# Designing a minibinder against 6-phosphogluconolactonase

The binder covers a patch of chloroplastic 6-phosphogluconolactonase 3, from Pentapetalae, made of several strands, their neighboring loops and a short stretch of helix. All structures and binding effects described here come from computation, not experiment.

Target sequence: MLVGMGPDGHIASLFPGHPLLKENQKWVAHITDSPKPPPERITFTFPVINSSAYIALVVCGAGKASVVQAALGTNRNSEVFPVQMVSPEGELRWFLDKDAASKL

Starting binder, 91 residues: SNHIPPLAALVVQMVVEQAQAMKSAKFIRKFAKAIDKKVNKLPFGSPAKVVLKEFKAALKELKDDKDPDVKKKFKKMKKFLKKVQKMVDAQ

Predicted structure:
């Protein structure tokens, strides 16, 4: 599964602080209050994400560097951003450009 | 929680990402309503198969839509649907 990340650490349409982060039964959910346009979105949930055998997180740009440092740096914070809740059954790999990795 | 086969998880991701890429609030509302009725109530089974079926049904209801962005995406949809159908059939 190839997954991007926003500068706020969101993945899919699973945003920081949103109640859907705690969804543990539904596979797919409708959001009407997305903080990023458009306000109405459809998203797959963490049960779907974390059932993957392999996840590749593809993260580019300097706007992502702070979240990349929080997730991968020497002083890692557990479960602060949605991207940190990604826990596939198999392997998780991060693919970063120089700008996204600039604070590591 | 519930075990989801990895291939089913990938199908769900691909269909949901394509639905989001339609950039149509009308499409999203129609598809989301169908998902709430038919996919999220399955106790166990093949949610990936149902997700693809309901995506196709929502797409069919929009084929007469005058929105030019929706029309432009219909032509490319055949290759996508064929690929995802093969993945569903492989389950």
């Amino acid at each position: 599964m190839l997954v991007g990340m926003g500068p706020d650490g969101h993945i899919a349409s699973l945003f920081p602080g949103h109640p859907l982060l705690k969804e543990n039964q539904k596979w797919v959910a409708h959001i009407t209050d997305s903080p990023k346009p458009p306000p109405e979105r459809i998203t797959f949930t963490f049960p779907v994400i974390n059932s993957s055998a392999y996840i590749a997180l593809v993260v580019c740009g300097a706007g992502k560097a702070s979240v990349v440092q929080a997730a991968l740096g020497t002083n890692r914070n557990s479960e602060v951003f949605p991207v940190q809740m990604v826990s596939p059954e198999g392997e998780l790999r991060w693919f970063l450009d120089k700008d996204a990795a600039s604070k590591l | 929680s519930n075990h989801i086969p990895p291939l089913a998880a990938l199908v769900v991701q691909m269909v949901v990402e394509q639905a989001q890429a339609m950039k149509s609030a009308k499409f999203i509302r129609k598809f989301a309503k169908a998902i709430d009725k038919k996919v999220n109530k399955l106790p166990f089974g093949s949610p990936a198969k149902v997700v693809l079926k309901e995506f196709k049904a929502a797409l069919k209801e929009l084929k007469d839509d005058k929105d030019p962005d929706v029309k432009k995406k219909f032509k490319k949809m055949k290759k996508f649907l064929k690929k995802v159908q093969k993945m569903v059939d492989a389950q």

Each variant is compared with the reference, the best design up to that point. Replacements are always in the binder.

## The amino-terminal loop and helices 1 and 2

What does I4R do to a loop isoleucine that lies against target W27, P47, V48 and S51? The variant ranks about level with the reference and is not kept. R4 finds no lasting partner, which suggests that the isoleucine's contacts contribute little.

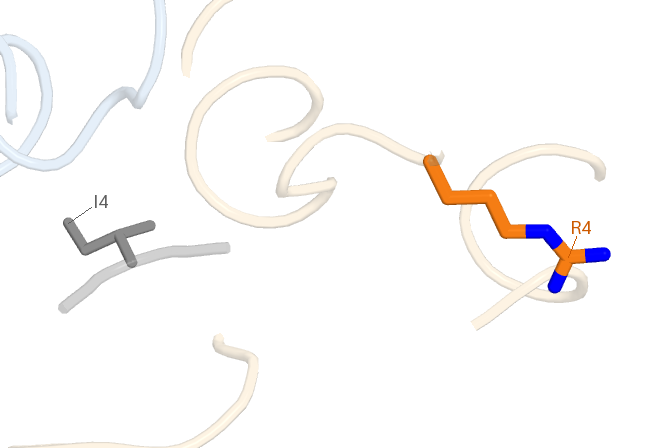
I4R, with the old binder laid onto the new pose and no target residue near enough to draw; close-ups show old side chains in gray, new ones in orange and target residues in blue. Each close-up shows one of several predicted models, with close polar atoms joined by dashes; some don't hold up in repeat predictions, and the text doesn't count them.

How does Q13L+Q20L+P47I fare? In helix 1, Q13 touches target M1 and F44 and hydrogen-bonds to the L2 backbone, while Q20 touches target R41 and bonds to the I42 backbone. The binder's loop residue P47 meets target W27. The variant ranks far lower, and its placement is uncertain. Leucine side chains cannot make those hydrogen bonds, a plausible cost, though no replacement is isolated.

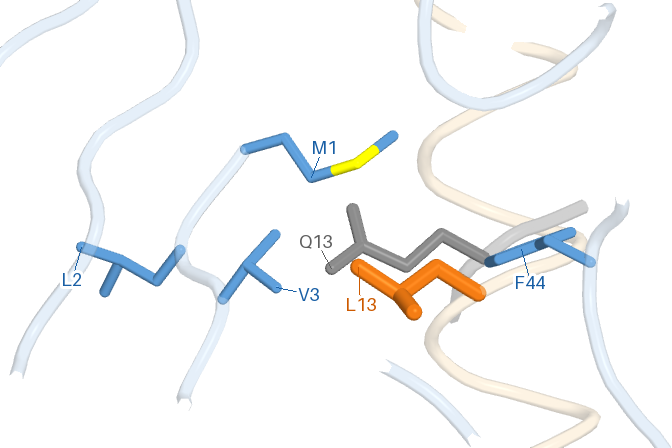
Q13L with target M1, L2, V3 and F44.

What follows from A19L+I35R+P47I? A19 in helix 1 grazes target I42, I35 in helix 2 rests on target V28, and binder P47 again gives way. Predicted binding is much worse, with no reliable docking. Arginine may suit the nonpolar V28 poorly, but the other replacements could also be responsible.

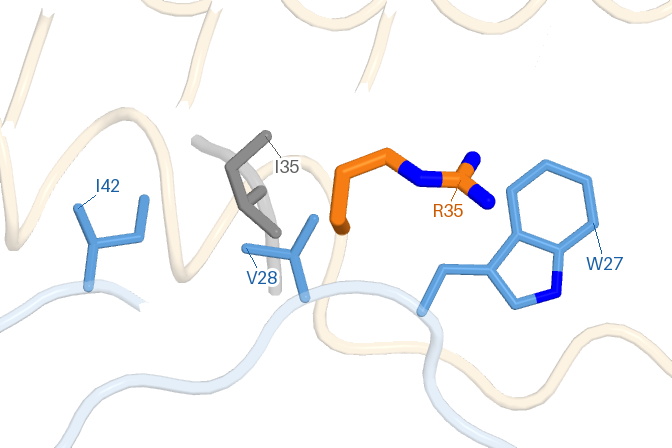
I35R with target W27, V28 and I42.

And A19E+R29Y+I35V, which changes the same A19 and I35 along with helix 2's R29, a salt-bridge partner of target E40? This ranks far lower too, and no trustworthy arrangement emerges. Removing the positive charge or putting glutamate beside target I42 might be at fault.

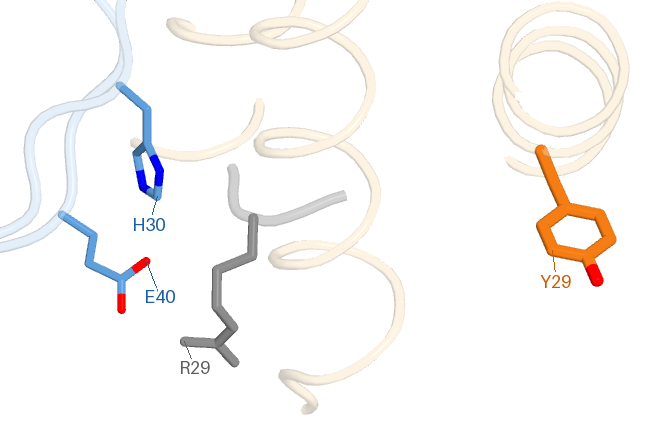
R29Y with target H30 and E40, the variant laid onto the earlier design's pose.

What is the effect of F31D alone, where a helix 2 phenylalanine leans on target I42? The ranking falls steeply, and the binder has no well-defined position. A charge replacing a large hydrophobic ring probably disrupts packing, whether against the target or within the binder.

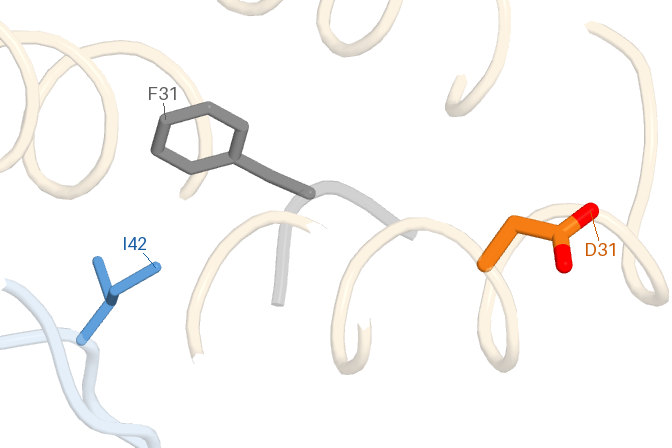
F31D with target I42, the variant laid onto the earlier design's pose.

How does helix 2 respond to A25S+I35V+D36V? A25 and D36 have no consistent target partner, and I35 touches target V28. The variant is predicted to bind far better and becomes the reference.

S25 brushes target P38, V35 meets I42, and V36 covers A29 and H30. Binder A32 gains target I42, K33 gains H30, and binder L42 forms a backbone hydrogen bond with W27. Meanwhile, binder V16 loses target V28, and I28 and F31 lose target I42. Exchanging aspartate for valine may let the helix settle against the strand, but credit belongs to the set: I35V also appeared in a much poorer variant.

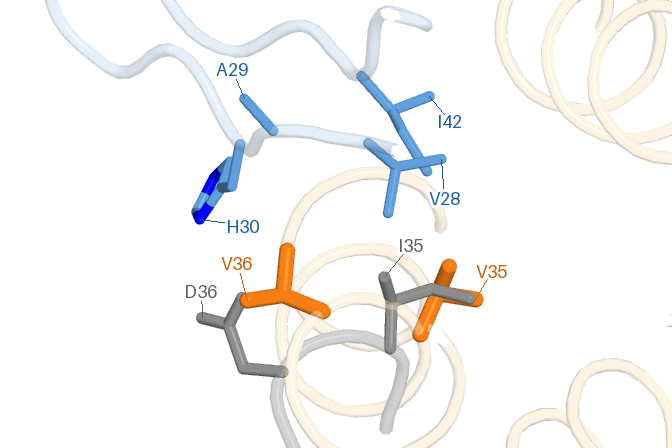
D36V and I35V with target V28, A29, H30 and I42.

## Around target S51 and E40

What happens with I4D, while I4 still contacts target W27, P47, V48 and S51? The ranking is essentially unchanged, and the reference stays. Like arginine, aspartate makes no sustained contact. Since either charge is tolerated, this position appears to matter little.

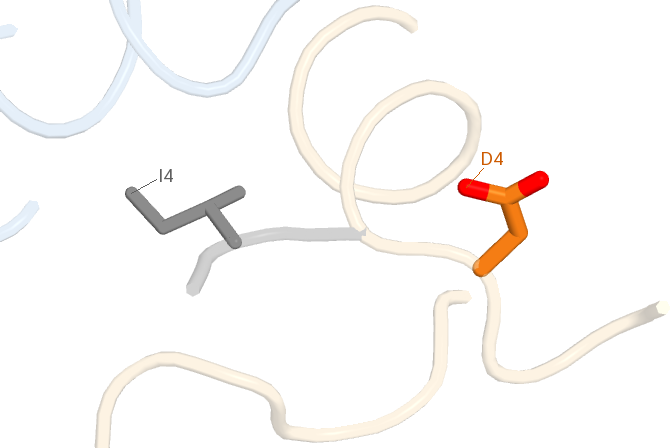
I4D, with the old binder laid onto the new pose and no target residue near enough to draw.

What does R29K do, given that R29 now touches target E40 without a salt bridge? Predicted binding is about the same, so arginine remains. K29 also reaches E40, and binder H3 picks up target E89. Either long, positive side chain seems adequate beside this glutamate.

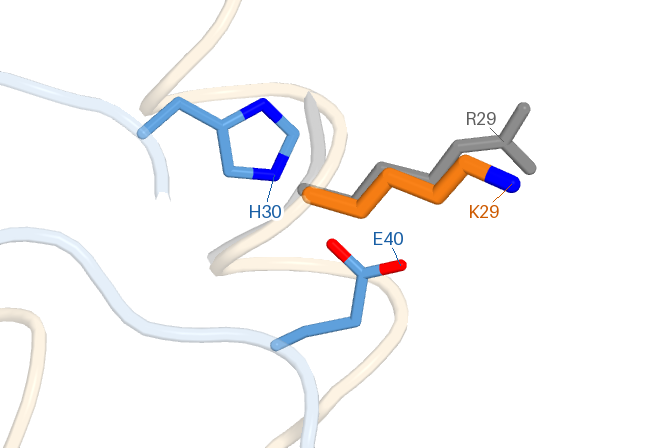
R29K with target H30 and E40.

What comes of A9I, at a helix 1 alanine that only skims target V48 and S51? The variant ranks higher and becomes the reference. I9 sits against S51, probably filling space that alanine leaves open. Binder S25 and I28 also gain target E40, while I4 loses target P47, V12 loses V48 and E17 loses F44, so a small overall shift may contribute.

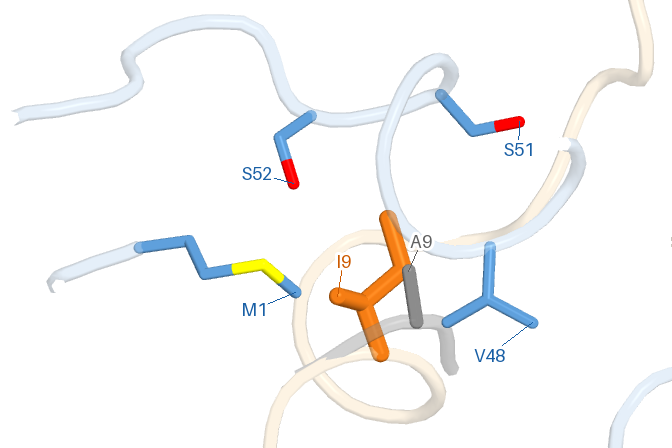
A9I with target M1, V48, S51 and S52.

## Around target W27 and V28

How does V16I+V39H+N40S compare? V16 in helix 1 contacts target I42, T43 and F44. In helix 2, V39 lies on target W27 and V28, while N40 touches K26 and hydrogen-bonds to the backbone of W27 and V28. The variant ranks lower and is dropped. I16 adds target V28, but H39 makes only glancing contact and S40 has no regular partner. Serine is probably too short to reproduce asparagine's bonds, although its share of the loss is unknown.

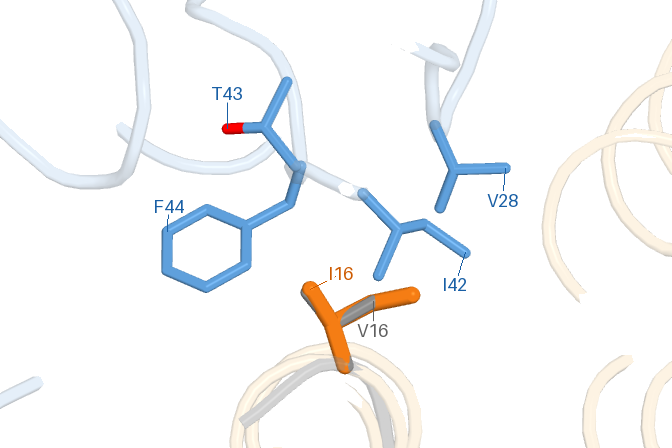
V16I with target V28, I42, T43 and F44.

What does A8I do where a helix 1 alanine meets target W27? It is predicted to bind far worse. I8 still touches W27, so the contacts alone do not explain the drop. There may be room for little more than a methyl group beside the ring.

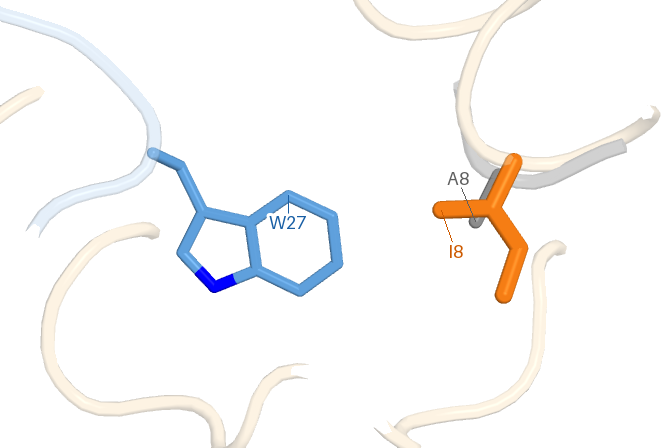
A8I with target W27.

What about L42R, in a binder loop where leucine both touches target W27 and makes a backbone hydrogen bond to it? The two designs rank about equally, and leucine stays. R42 loses the packing but keeps the bond, suggesting that the backbone matters more here than the side chain.

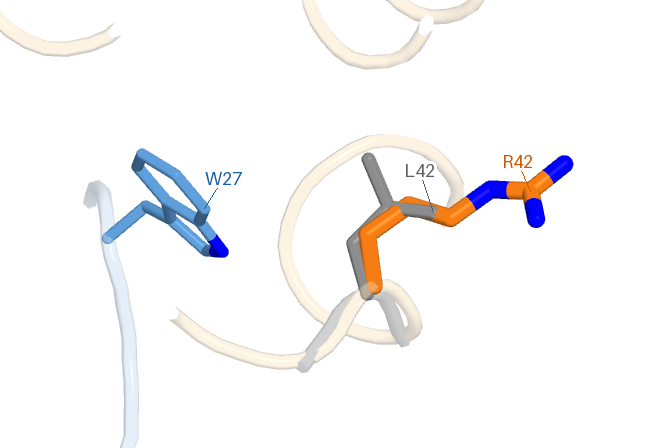
L42R with target W27.

## The helices along the target's strands

Where does S1V+Q13F+S25K land? Binder S1 grazes target E89, Q13 contacts M1 and F44 while bonding to the L2 backbone, and S25 touches E40. It lands far below the reference. All the new residues keep those side-chain partners, but F13 lacks the hydrogen bond. That loss is a likely contributor, consistent with the earlier variant containing Q13L, though neither isolates it.

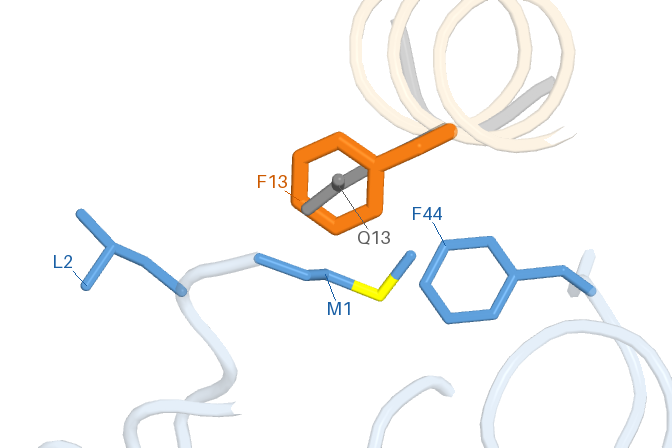
Q13F with target M1, L2 and F44.

How does V12E+Q20Y+R29H perform? V12 in helix 1 touches target W27, Q20 meets R41 and bonds to the I42 backbone, and R29 contacts E40. Predicted binding is much worse. E12 reaches target W27, F44 and V48, Y20 touches P38 and R41, and H29 meets H30 and hydrogen-bonds to E40. These additions may not repay placing a charge among hydrophobic residues and losing Q20's bond.

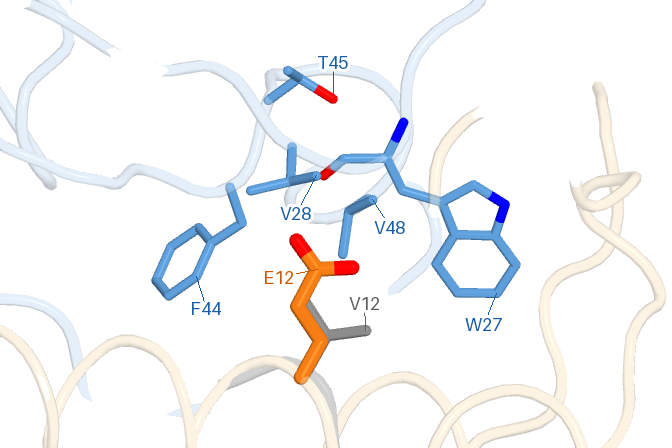
V12E with target W27, V28, F44, T45 and V48.

What results from V16M+V35L+V39L? These binder valines contact target I42, T43 and F44 from position 16, V28 and I42 from 35, and W27 and V28 from 39. The variant ranks far lower. Their partners all persist, and M16 adds V28, so missing contacts are no explanation. Together, the larger side chains may crowd a snug interface.

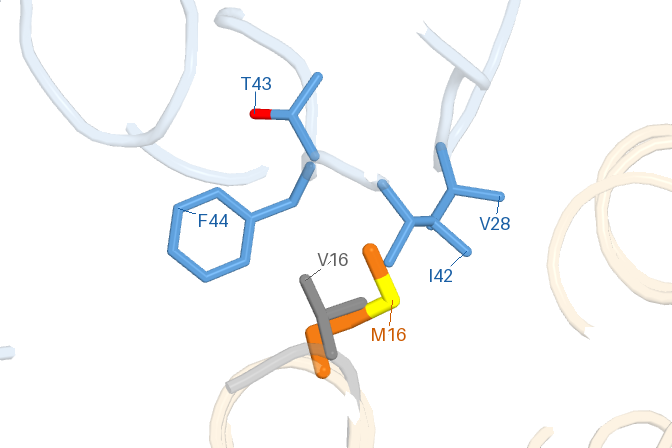
V16M with target V28, I42, T43 and F44.

What does S1N+V12Y+Q20W bring, with S1 skimming target E89, V12 on W27, and Q20 touching R41 and bonding to the I42 backbone? The ranking drops sharply. N1 loses contact, Y12 spreads across target W27, V28 and V48, and W20 keeps R41 without the hydrogen bond. Binder I4, A8 and V39 all lose W27, suggesting that tyrosine displaces its neighbors. Every variant replacing Q20 ranks far lower, but always with other replacements present.

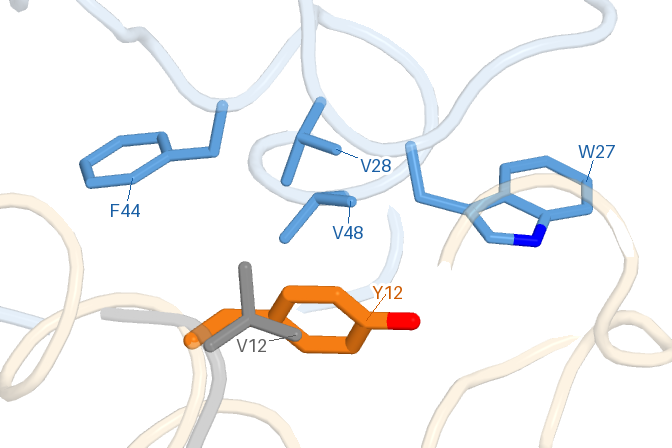
V12Y with target W27, V28, F44 and V48.

How does A32V affect the helix 2 alanine lying against target H30 and I42? It is predicted to bind worse and is not kept. V32 retains both partners, but binder S25 and I28 lose target E40, and V35 loses I42. The extra bulk may prop the helix away from the surface.

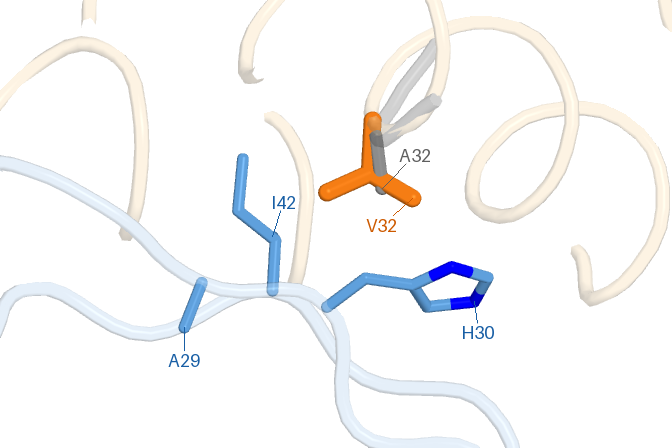
A32V with target A29, H30 and I42.

## What this target wants

The best design carries A9I+A25S+I35V+D36V. It ranks far above the start, and its interface is predicted with confidence.

Final sequence: SNHIPPLAILVVQMVVEQAQAMKSSKFIRKFAKAVVKKVNKLPFGSPAKVVLKEFKAALKELKDDKDPDVKKKFKKMKKFLKKVQKMVDAQ

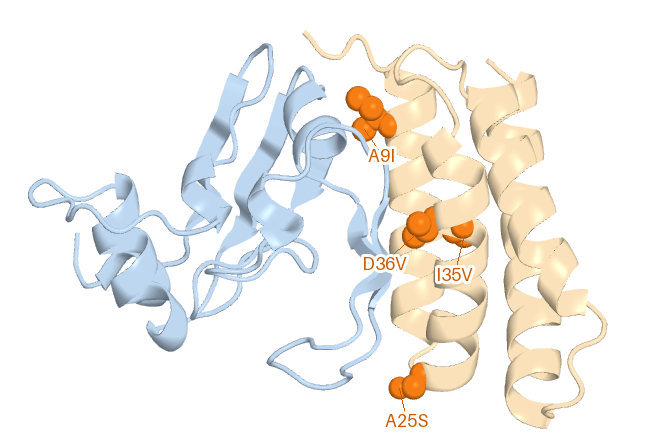
The final complex, with the target pale blue, the binder pale orange and side chains that differ from the start as orange spheres.

The predictions favor a close hydrophobic fit around target W27, V28 and I42. Binder positions 8 and 32 do better with alanine than with the larger residues tried, while position 9 benefits from isoleucine against target S51. Valines at 12, 16, 35, 36 and 39 line the interface, though the evidence for them comes from combined replacements. Binder F44 and V51, never varied, also touch target W27.

The favored designs also keep Q13, Q20 and N40 hydrogen-bonded to the target's backbone, although none was tested alone. Position 29 accepts arginine or lysine beside target E40, and binder positions 4 and 42 tolerate charge. The predictions argue against aspartate at 31 and, less directly, against charge at 12, extra bulk at the valines, or trading backbone hydrogen bonds for more hydrophobic contact.